# Reading a nanobody interface on a ParE toxin

Our target is ParE1/3/4, a toxin from Alphaproteobacteria. The binder is a nanobody, and we number each chain sequentially, without an antibody numbering scheme.

Here is the target: MKLRYSRGALADLEEIFSYIARDNPRAAARLVERIERVSSLIADQPYIGMVTRNARVRRFPIGNYLIVYEIDVDEVIIQYVRHGARRRPWEGER

And here is the starting nanobody: QVQLQESGGGLVQAGGSLRLSCAASGRPFDPDIFGWFRQAPGKEREFVATIFKKGVRNYYTDSVKGRFTISRDNAKNTVYLQMNSLKPDDTAVYYCAADDDDPNDDPPNYEFDYWGQGTQVTVSS

A model of the two together, with the target as the first chain:
């Protein structure tokens, strides 16, 4: 399926990178690269993620992070990337 | 052996532009990650920008966002740094770095695998 990133997911990736890169730019780069690589695999197999309350939305864990994505007709949309233990982008300001 | 060679440094007036290049050579070498770093006299080396072979976006340190653009030519294994609106604070030796990814598992490591020898950028007032 086609892969897209929401504006929120892109902002999440930038925030995650910036947070880690203060102390470890290599680790920040490798984490973001891994998240992007796994997102492409999700686009190939969209139903491998865990179901949520929304029938079109699933999540997939990577280390301490979760990829939250939506399955639309012809595409997978990466909606958020959140840290599993500390904050949830979809729960943040709302 | 993998070798990175920077070029394009020099002296430029504040507000000016420079384009740095970094050519990767060695066999076989197809790095997933390139980065630019810089080191001003008496300071620690700092991260500037990074680009991925198949990434959706590039990443920059805050002080260069909107002024610097990283790009790459995968066919030539070359990475570029376009530096616009240069300031005296941008004066540094600029280093190219590359990381030859271990798939899926990243042990804690603070350094990229390969580094160039650096190119001097001097921005005069």

The site is a largely helical face of the toxin. It includes a hydrophobic patch of F17, P25, A29 and V32, the acids E14, E33 and E36, and the arginines R26, R30, R34 and R37. At the outset, the nanobody's CDR2 and framework cover the patch, CDR1 touches its edge, and an acidic CDR3 faces the arginines.

Every structure here is modeled, so each effect on binding is a prediction, not a measurement. We build each variant on the running best and compare the two.

## F52N/F112L

For F52N/F112L, the predicted binding outlook is likely negative. In the starting design, F52 in CDR2 lies against the target's A29, V32 and E33, while F112 in CDR3 rests on R26. The variant has no dependable docked structure, so we cannot read its new contacts. Trading an aromatic ring for a small amide plausibly uncovers the hydrophobic patch, though leucine may also contribute. We keep the starting design.

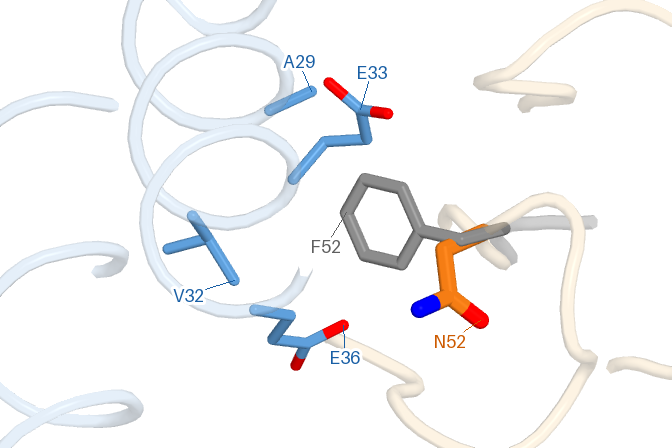
F52N is overlaid on the earlier pose beside target A29, V32, E33 and E36, with the old side chain gray, the new one orange and target residues blue. Each close-up shows one of several predicted models, with close polar atoms joined by dashes; only those that persist from model to model count as bonds in the text.

## R57S/D99P/D101E

The binder is changed by R57S/D99P/D101E. What follows for predicted binding is impairment. R57 in CDR2 normally pairs with the target's E14 and hydrogen-bonds to the backbone of L10. In CDR3, D99 forms salt bridges with R26 and R30, and D101 with R30 and R37. Serine and proline give up charge, and glutamate moves it farther out. No reliable pose emerges, perhaps because so much pairing is disturbed at once.

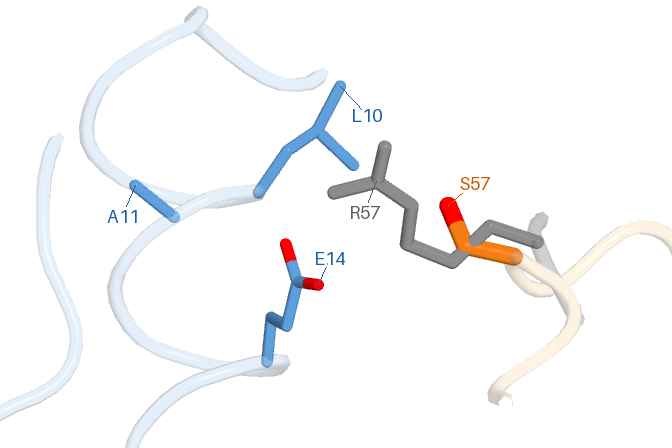
R57S is overlaid on the earlier pose, near target L10, A11 and E14.

## G55R/Y59P/F112L

Consider G55R/Y59P/F112L, which tends to worsen predicted binding. In CDR2, G55 only grazes the target's E36, but Y59 spreads across L13, E14, F17 and V32. F112, again, sits on R26. The variant's placement is uncertain. Proline is a natural suspect, since it removes a broad ring and constrains the backbone, but nothing here separates it from its companions.

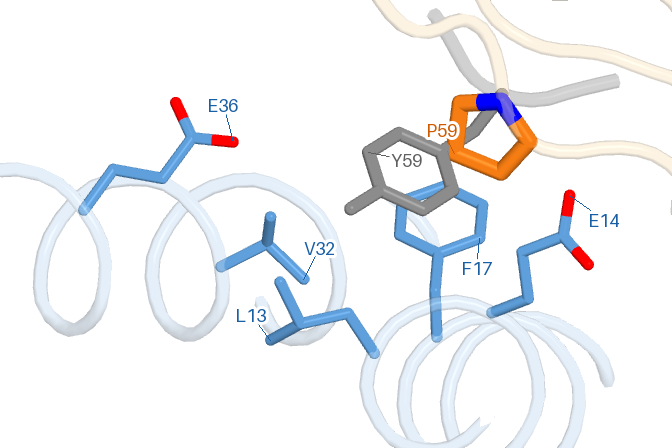
Y59P is shown with target L13, E14, F17, V32 and E36.

## D99Y/D102E/N104K

With D99Y/D102E/N104K, the modeled outlook for binding is likely negative. All these mutations fall in CDR3, where D99 pairs with the target's R26 and R30, D102 brushes R30, and N104 has no lasting partner. Removing an acid and adding a lysine makes the loop less negative, which probably suits the arginines poorly. We get no trustworthy complex in which to check that.

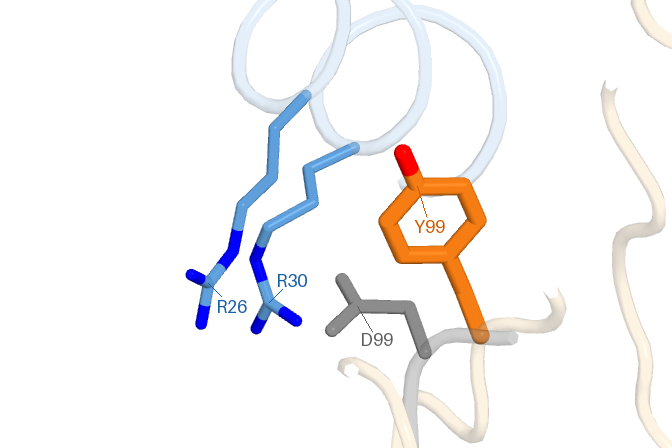
D99Y is shown with target R26 and R30.

## D101Y/N109D

Now CDR3 is changed by D101Y/N109D, and the expected result is impaired binding. D101 sits uncomfortably near the target's E33, but it also bridges to R30 and R37. Tyrosine would remove the repulsion and the attraction together. The new acid at 109, a position that only skims R26, may be no substitute, although the pose is too uncertain to tell.

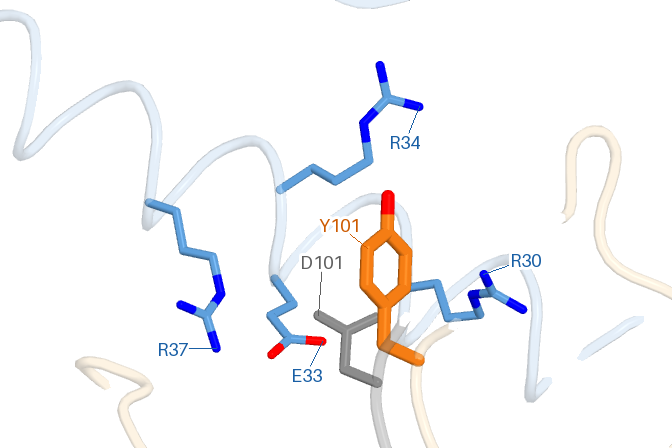
D101Y is shown with target R30, E33, R34 and R37.

## Y59W/D106E

Take Y59W/D106E, which tends to weaken modeled binding. Both mutations look conservative: a larger ring in CDR2 over the target's F17 and V32, and a longer acid where CDR3 pairs with R30. Yet the variant finds no convincing position on the toxin. Size and reach may matter as much as chemical class. The starting design remains the running best.

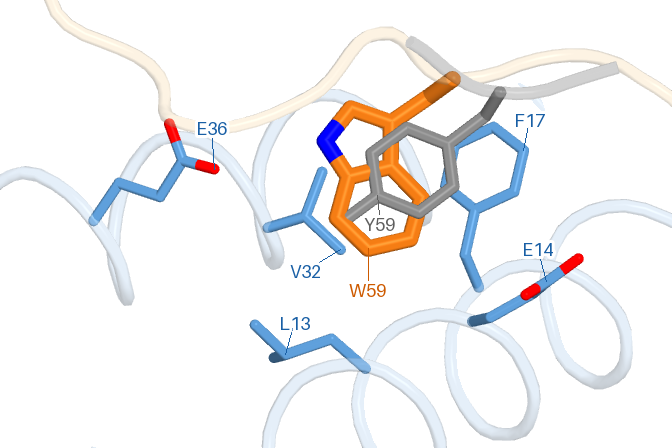
Y59W is shown with target L13, E14, F17, V32 and E36.

## D32W/T50F/Y110S

For D32W/T50F/Y110S, the predicted outlook is strongly positive. In CDR1, D32 holds a negative charge close to the target's E33; tryptophan removes that conflict and lies against E33 and R37. In CDR2, T50 touches only F17, whereas phenylalanine extends across F17, P25 and A29. In CDR3, serine gives up tyrosine's packing on N24 and only grazes N24 and R26.

Elsewhere, the binder's F52 picks up E36, while its F37 leaves P25, Y59 leaves E14, and D99 stops packing on R26. Less repulsion and fuller hydrophobic cover probably outweigh those losses, though the credit belongs to the set. This becomes the running best.

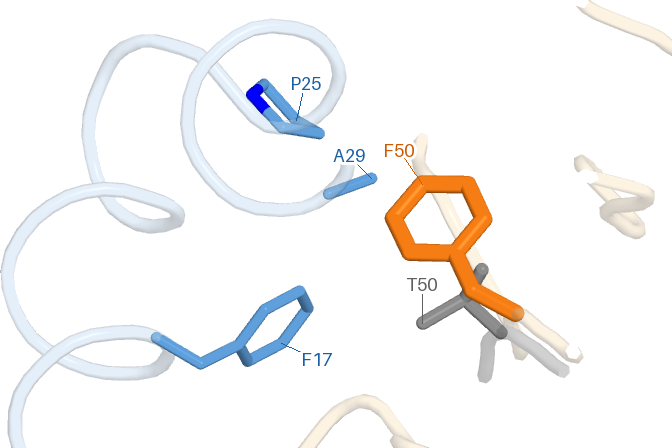
T50F is shown with target F17, P25 and A29.

## G55I/F112A

Next the binder is changed by G55I/F112A. What follows is enhanced binding in the model. Where glycine hardly reaches the target's E36, isoleucine fits against E33, E36 and R37. Remember that charged side chains have hydrocarbon stems, which a nonpolar neighbor can cover. Alanine at 112, though much smaller than phenylalanine, still touches R26.

The binder's R57 gains a salt bridge to E36, and D102 gains one to R37. W32 and I33 lose touch with E33, and F52 with V32. The added packing and pairing plausibly explain the gain, and we carry both mutations forward.

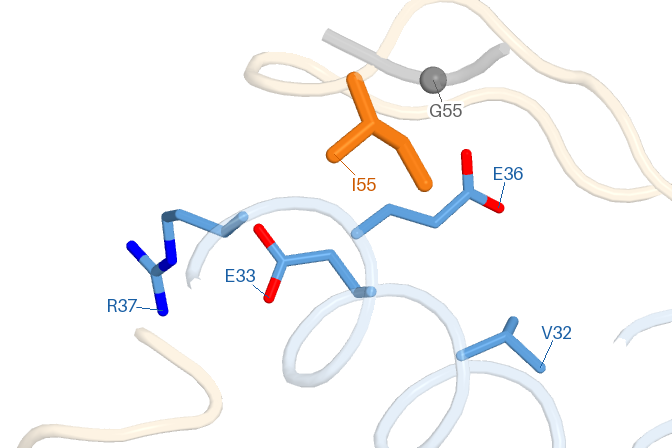
G55I is shown with target V32, E33, E36 and R37.

## I33M/Y59L/N109Y

Consider I33M/Y59L/N109Y, which is predicted to worsen binding sharply. I33 in CDR1 packs against the target's A29 and R30, but methionine holds no stable contact. Y59 by now covers F17, V32 and E36 and hydrogen-bonds to E36; leucine touches only E14 and F17. Tyrosine at 109 exchanges a backbone hydrogen bond to R26 for packing on R30.

The whole pose moves, and the salt bridges from binder K65 to E14 and from D102 to R37 disappear. The damage seems to spread well beyond the mutated positions.

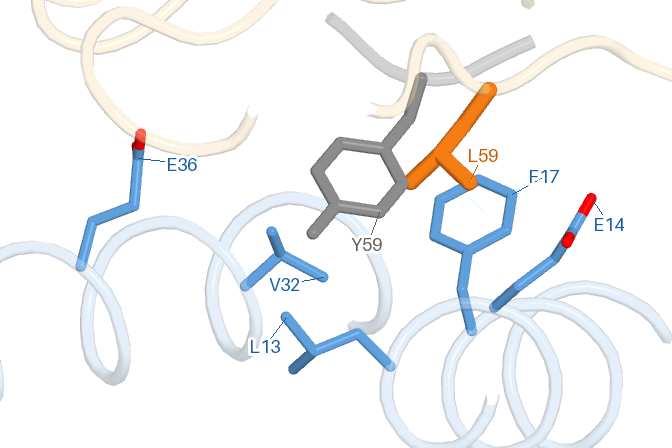
Y59L is shown with target L13, E14, F17, V32 and E36.

## P108L/E111P

For P108L/E111P, the computed binding outlook is strongly negative. P108 in CDR3 rests on the target's R30, and leucine loses that contact. Position 111 keeps its backbone hydrogen bond to R26 even as proline. So small a change in contacts does not fully explain the drop. Moving a proline may reshape the loop, and losing an acid may weaken its attraction to the arginines.

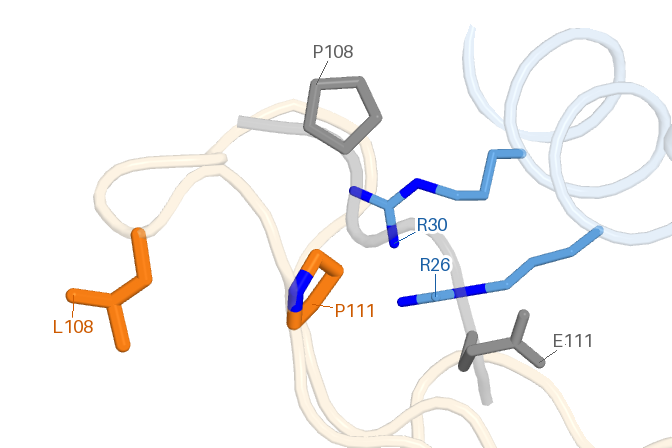
P108L and E111P are shown near target R26 and R30, with the old binder overlaid on the new pose.

## Y59L/A112F

The binder is changed by Y59L/A112F, and predicted binding is impaired. This time leucine stays on the target's F17 and V32, but it loses tyrosine's packing and hydrogen bond with E36. The restored phenylalanine touches R26, just as alanine does. Binder I55 gains V32, while S110 loses a backbone hydrogen bond to R26. Tyrosine's hydroxyl looks useful, although the reversal at 112 could share the blame.

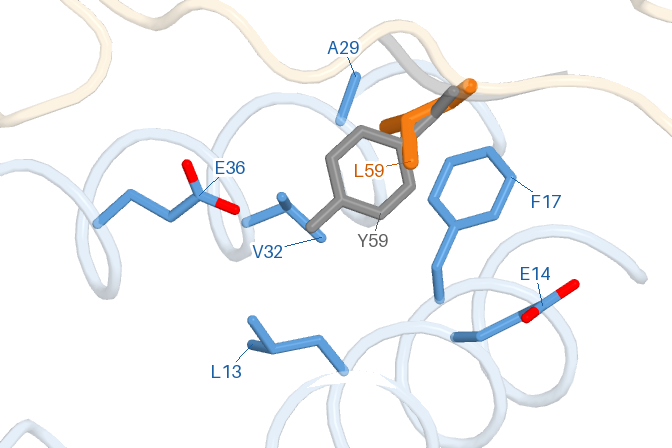
Y59L is shown with target L13, E14, F17, A29, V32 and E36.

## F50S/P103T

Take F50S/P103T, which tends to worsen modeled binding considerably. F50 covers the target's F17, P25 and A29, and P103 in CDR3 nestles against R30, E33 and R34. Serine is too small and polar to replace the ring, and threonine relaxes the loop's backbone. Either could explain why the variant no longer settles into a credible complex.

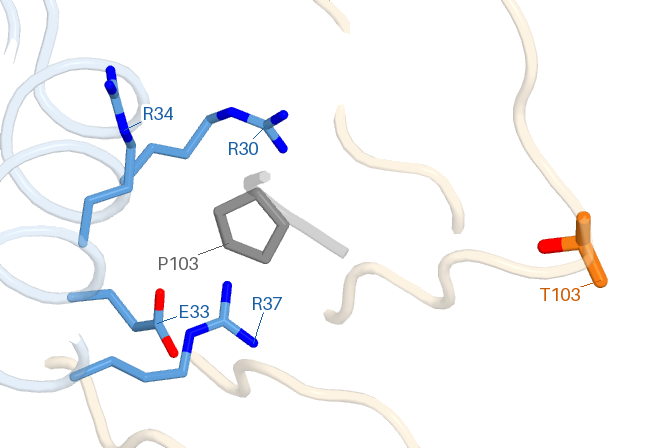
P103T is overlaid on the earlier pose, among target R30, E33, R34 and R37.

## P107L/N109K

With P107L/N109K, the predicted outlook is likely neutral. Neither proline nor leucine at 107 keeps steady contact with the toxin. Position 109 hydrogen-bonds to the target's R26 through backbone, and that bond survives with lysine. In CDR1, W32 shifts from R37 to A29, R30 and E33, while I33 lets go of A29 and R30. This looks like an even trade, and the running best stands.

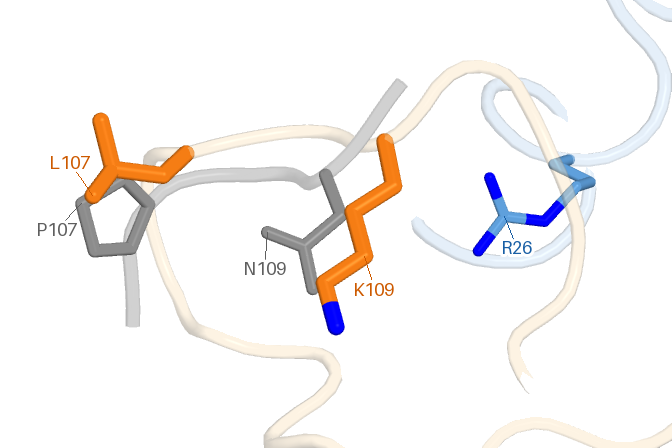
P107L and N109K are shown with target R26.

## N104Q/E111D

CDR3 is now changed by N104Q/E111D. The expected effect on binding is enhancement. N104 at this stage hydrogen-bonds to the target's R34, and the longer glutamine instead packs along R34 and R37. Aspartate at 111 keeps the negative charge but loses the backbone hydrogen bond to R26. Meanwhile, binder F37 regains P25 and D101 packs on R30. Broader packing apparently outweighs the lost hydrogen bonds, and we adopt the pair as the running best.

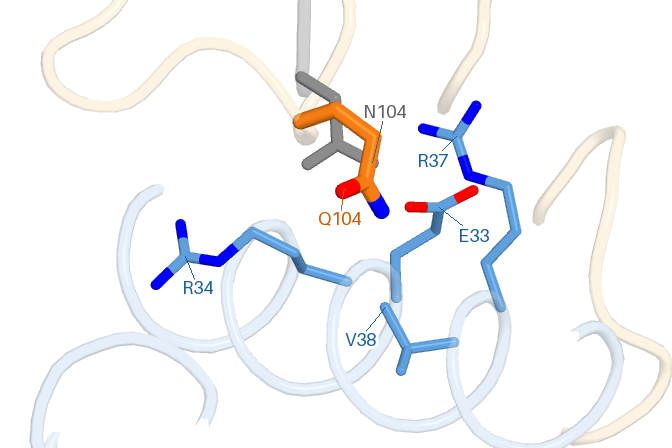
N104Q is shown with target E33, R34, R37 and V38.

## F52V/P103L/D106N

Consider F52V/P103L/D106N, which is expected to make binding much worse. In the running best, F52 lies on the target's A29 and E33, P103 lies on R30 and E33, and D106 forms a salt bridge with R34. The variant shrinks the ring to a short branch, frees the backbone and neutralizes the acid. Its docking is unresolved, so we cannot apportion the loss.

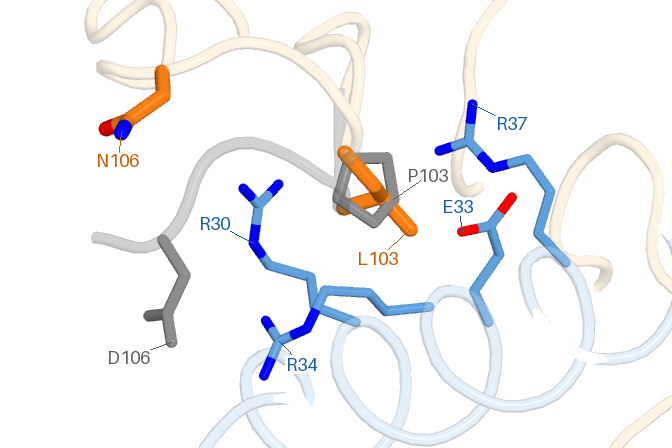
P103L and D106N are overlaid on the earlier pose, with target R30, E33, R34 and R37.

## Y59I/D106R

For Y59I/D106R, the modeled binding outlook is strongly negative. Isoleucine retains the target's F17 and V32 but gives up E14 and the hydrogen bond to E36. Arginine at 106 abandons the salt bridge with R34 and presses against R30, positive charge beside positive charge. Binder N109 gains a hydrogen bond to N24, but I33 loses A29, F37 loses P25, and K65 loses its salt bridge with E14. Repulsion and lost polar contacts probably act together.

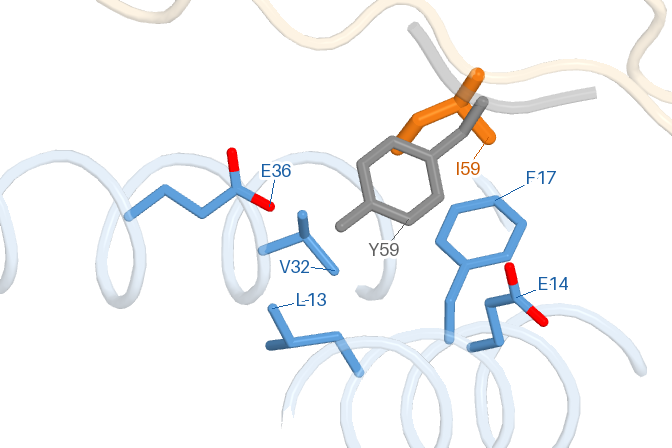
Y59I is shown with target L13, E14, F17, V32 and E36.

## The design and its target

The best design overall carries D32W/T50F/G55I/N104Q/Y110S/E111D/F112A. Its predicted binding is far better than that of the start, and its interface is modeled with confidence.

Here is its sequence: QVQLQESGGGLVQAGGSLRLSCAASGRPFDPWIFGWFRQAPGKEREFVAFIFKKIVRNYYTDSVKGRFTISRDNAKNTVYLQMNSLKPDDTAVYYCAADDDDPQDDPPNSDADYWGQGTQVTVSS

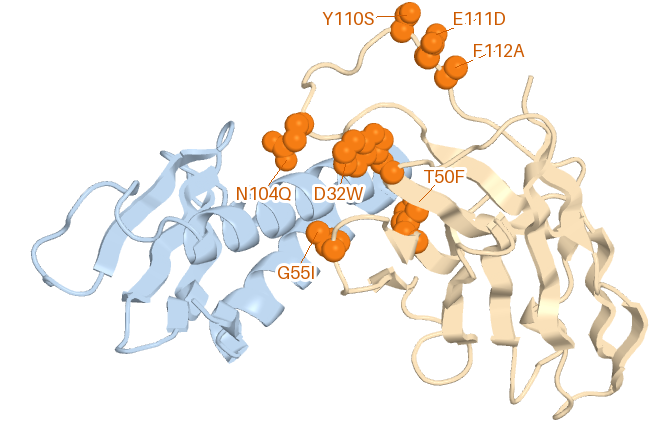
The final complex shows the target in pale blue and the binder in pale orange, with side chains that differ from the start as orange spheres.

So what does this target want? Our mutations always come in groups, so the lessons about single positions are inferences. The predictions favor aromatic cover over the target's F17, P25, A29 and V32, supplied by binder F37, F47, F50, F52 and Y59. Tyrosine suits 59, apparently because it can both pack and hydrogen-bond to E36; every variant replacing it fares worse. Along the neighboring helix surface, they favor nonpolar bulk, with W32 on R37, I33 on A29 and R30, and I55 on E33, E36 and R37.

Around that core, they favor complementary charge. Binder R57 and K65 meet the target's E36 and E14, while the CDR3 aspartates at 99, 101, 102, 106 and 113 meet R26, R30, R34 and R37. In the same loop, P103 and P108 pack on R30, and Q104 lies along R34 and R37. Positions 107 and 109 appear to have some latitude, and 110 and 112 can be small.

Finally, the predictions argue against an acid at binder position 32 beside the target's E33, a positive charge at 106, smaller side chains at 50 or 52, and replacing the prolines and aspartates that hold CDR3 against the arginines.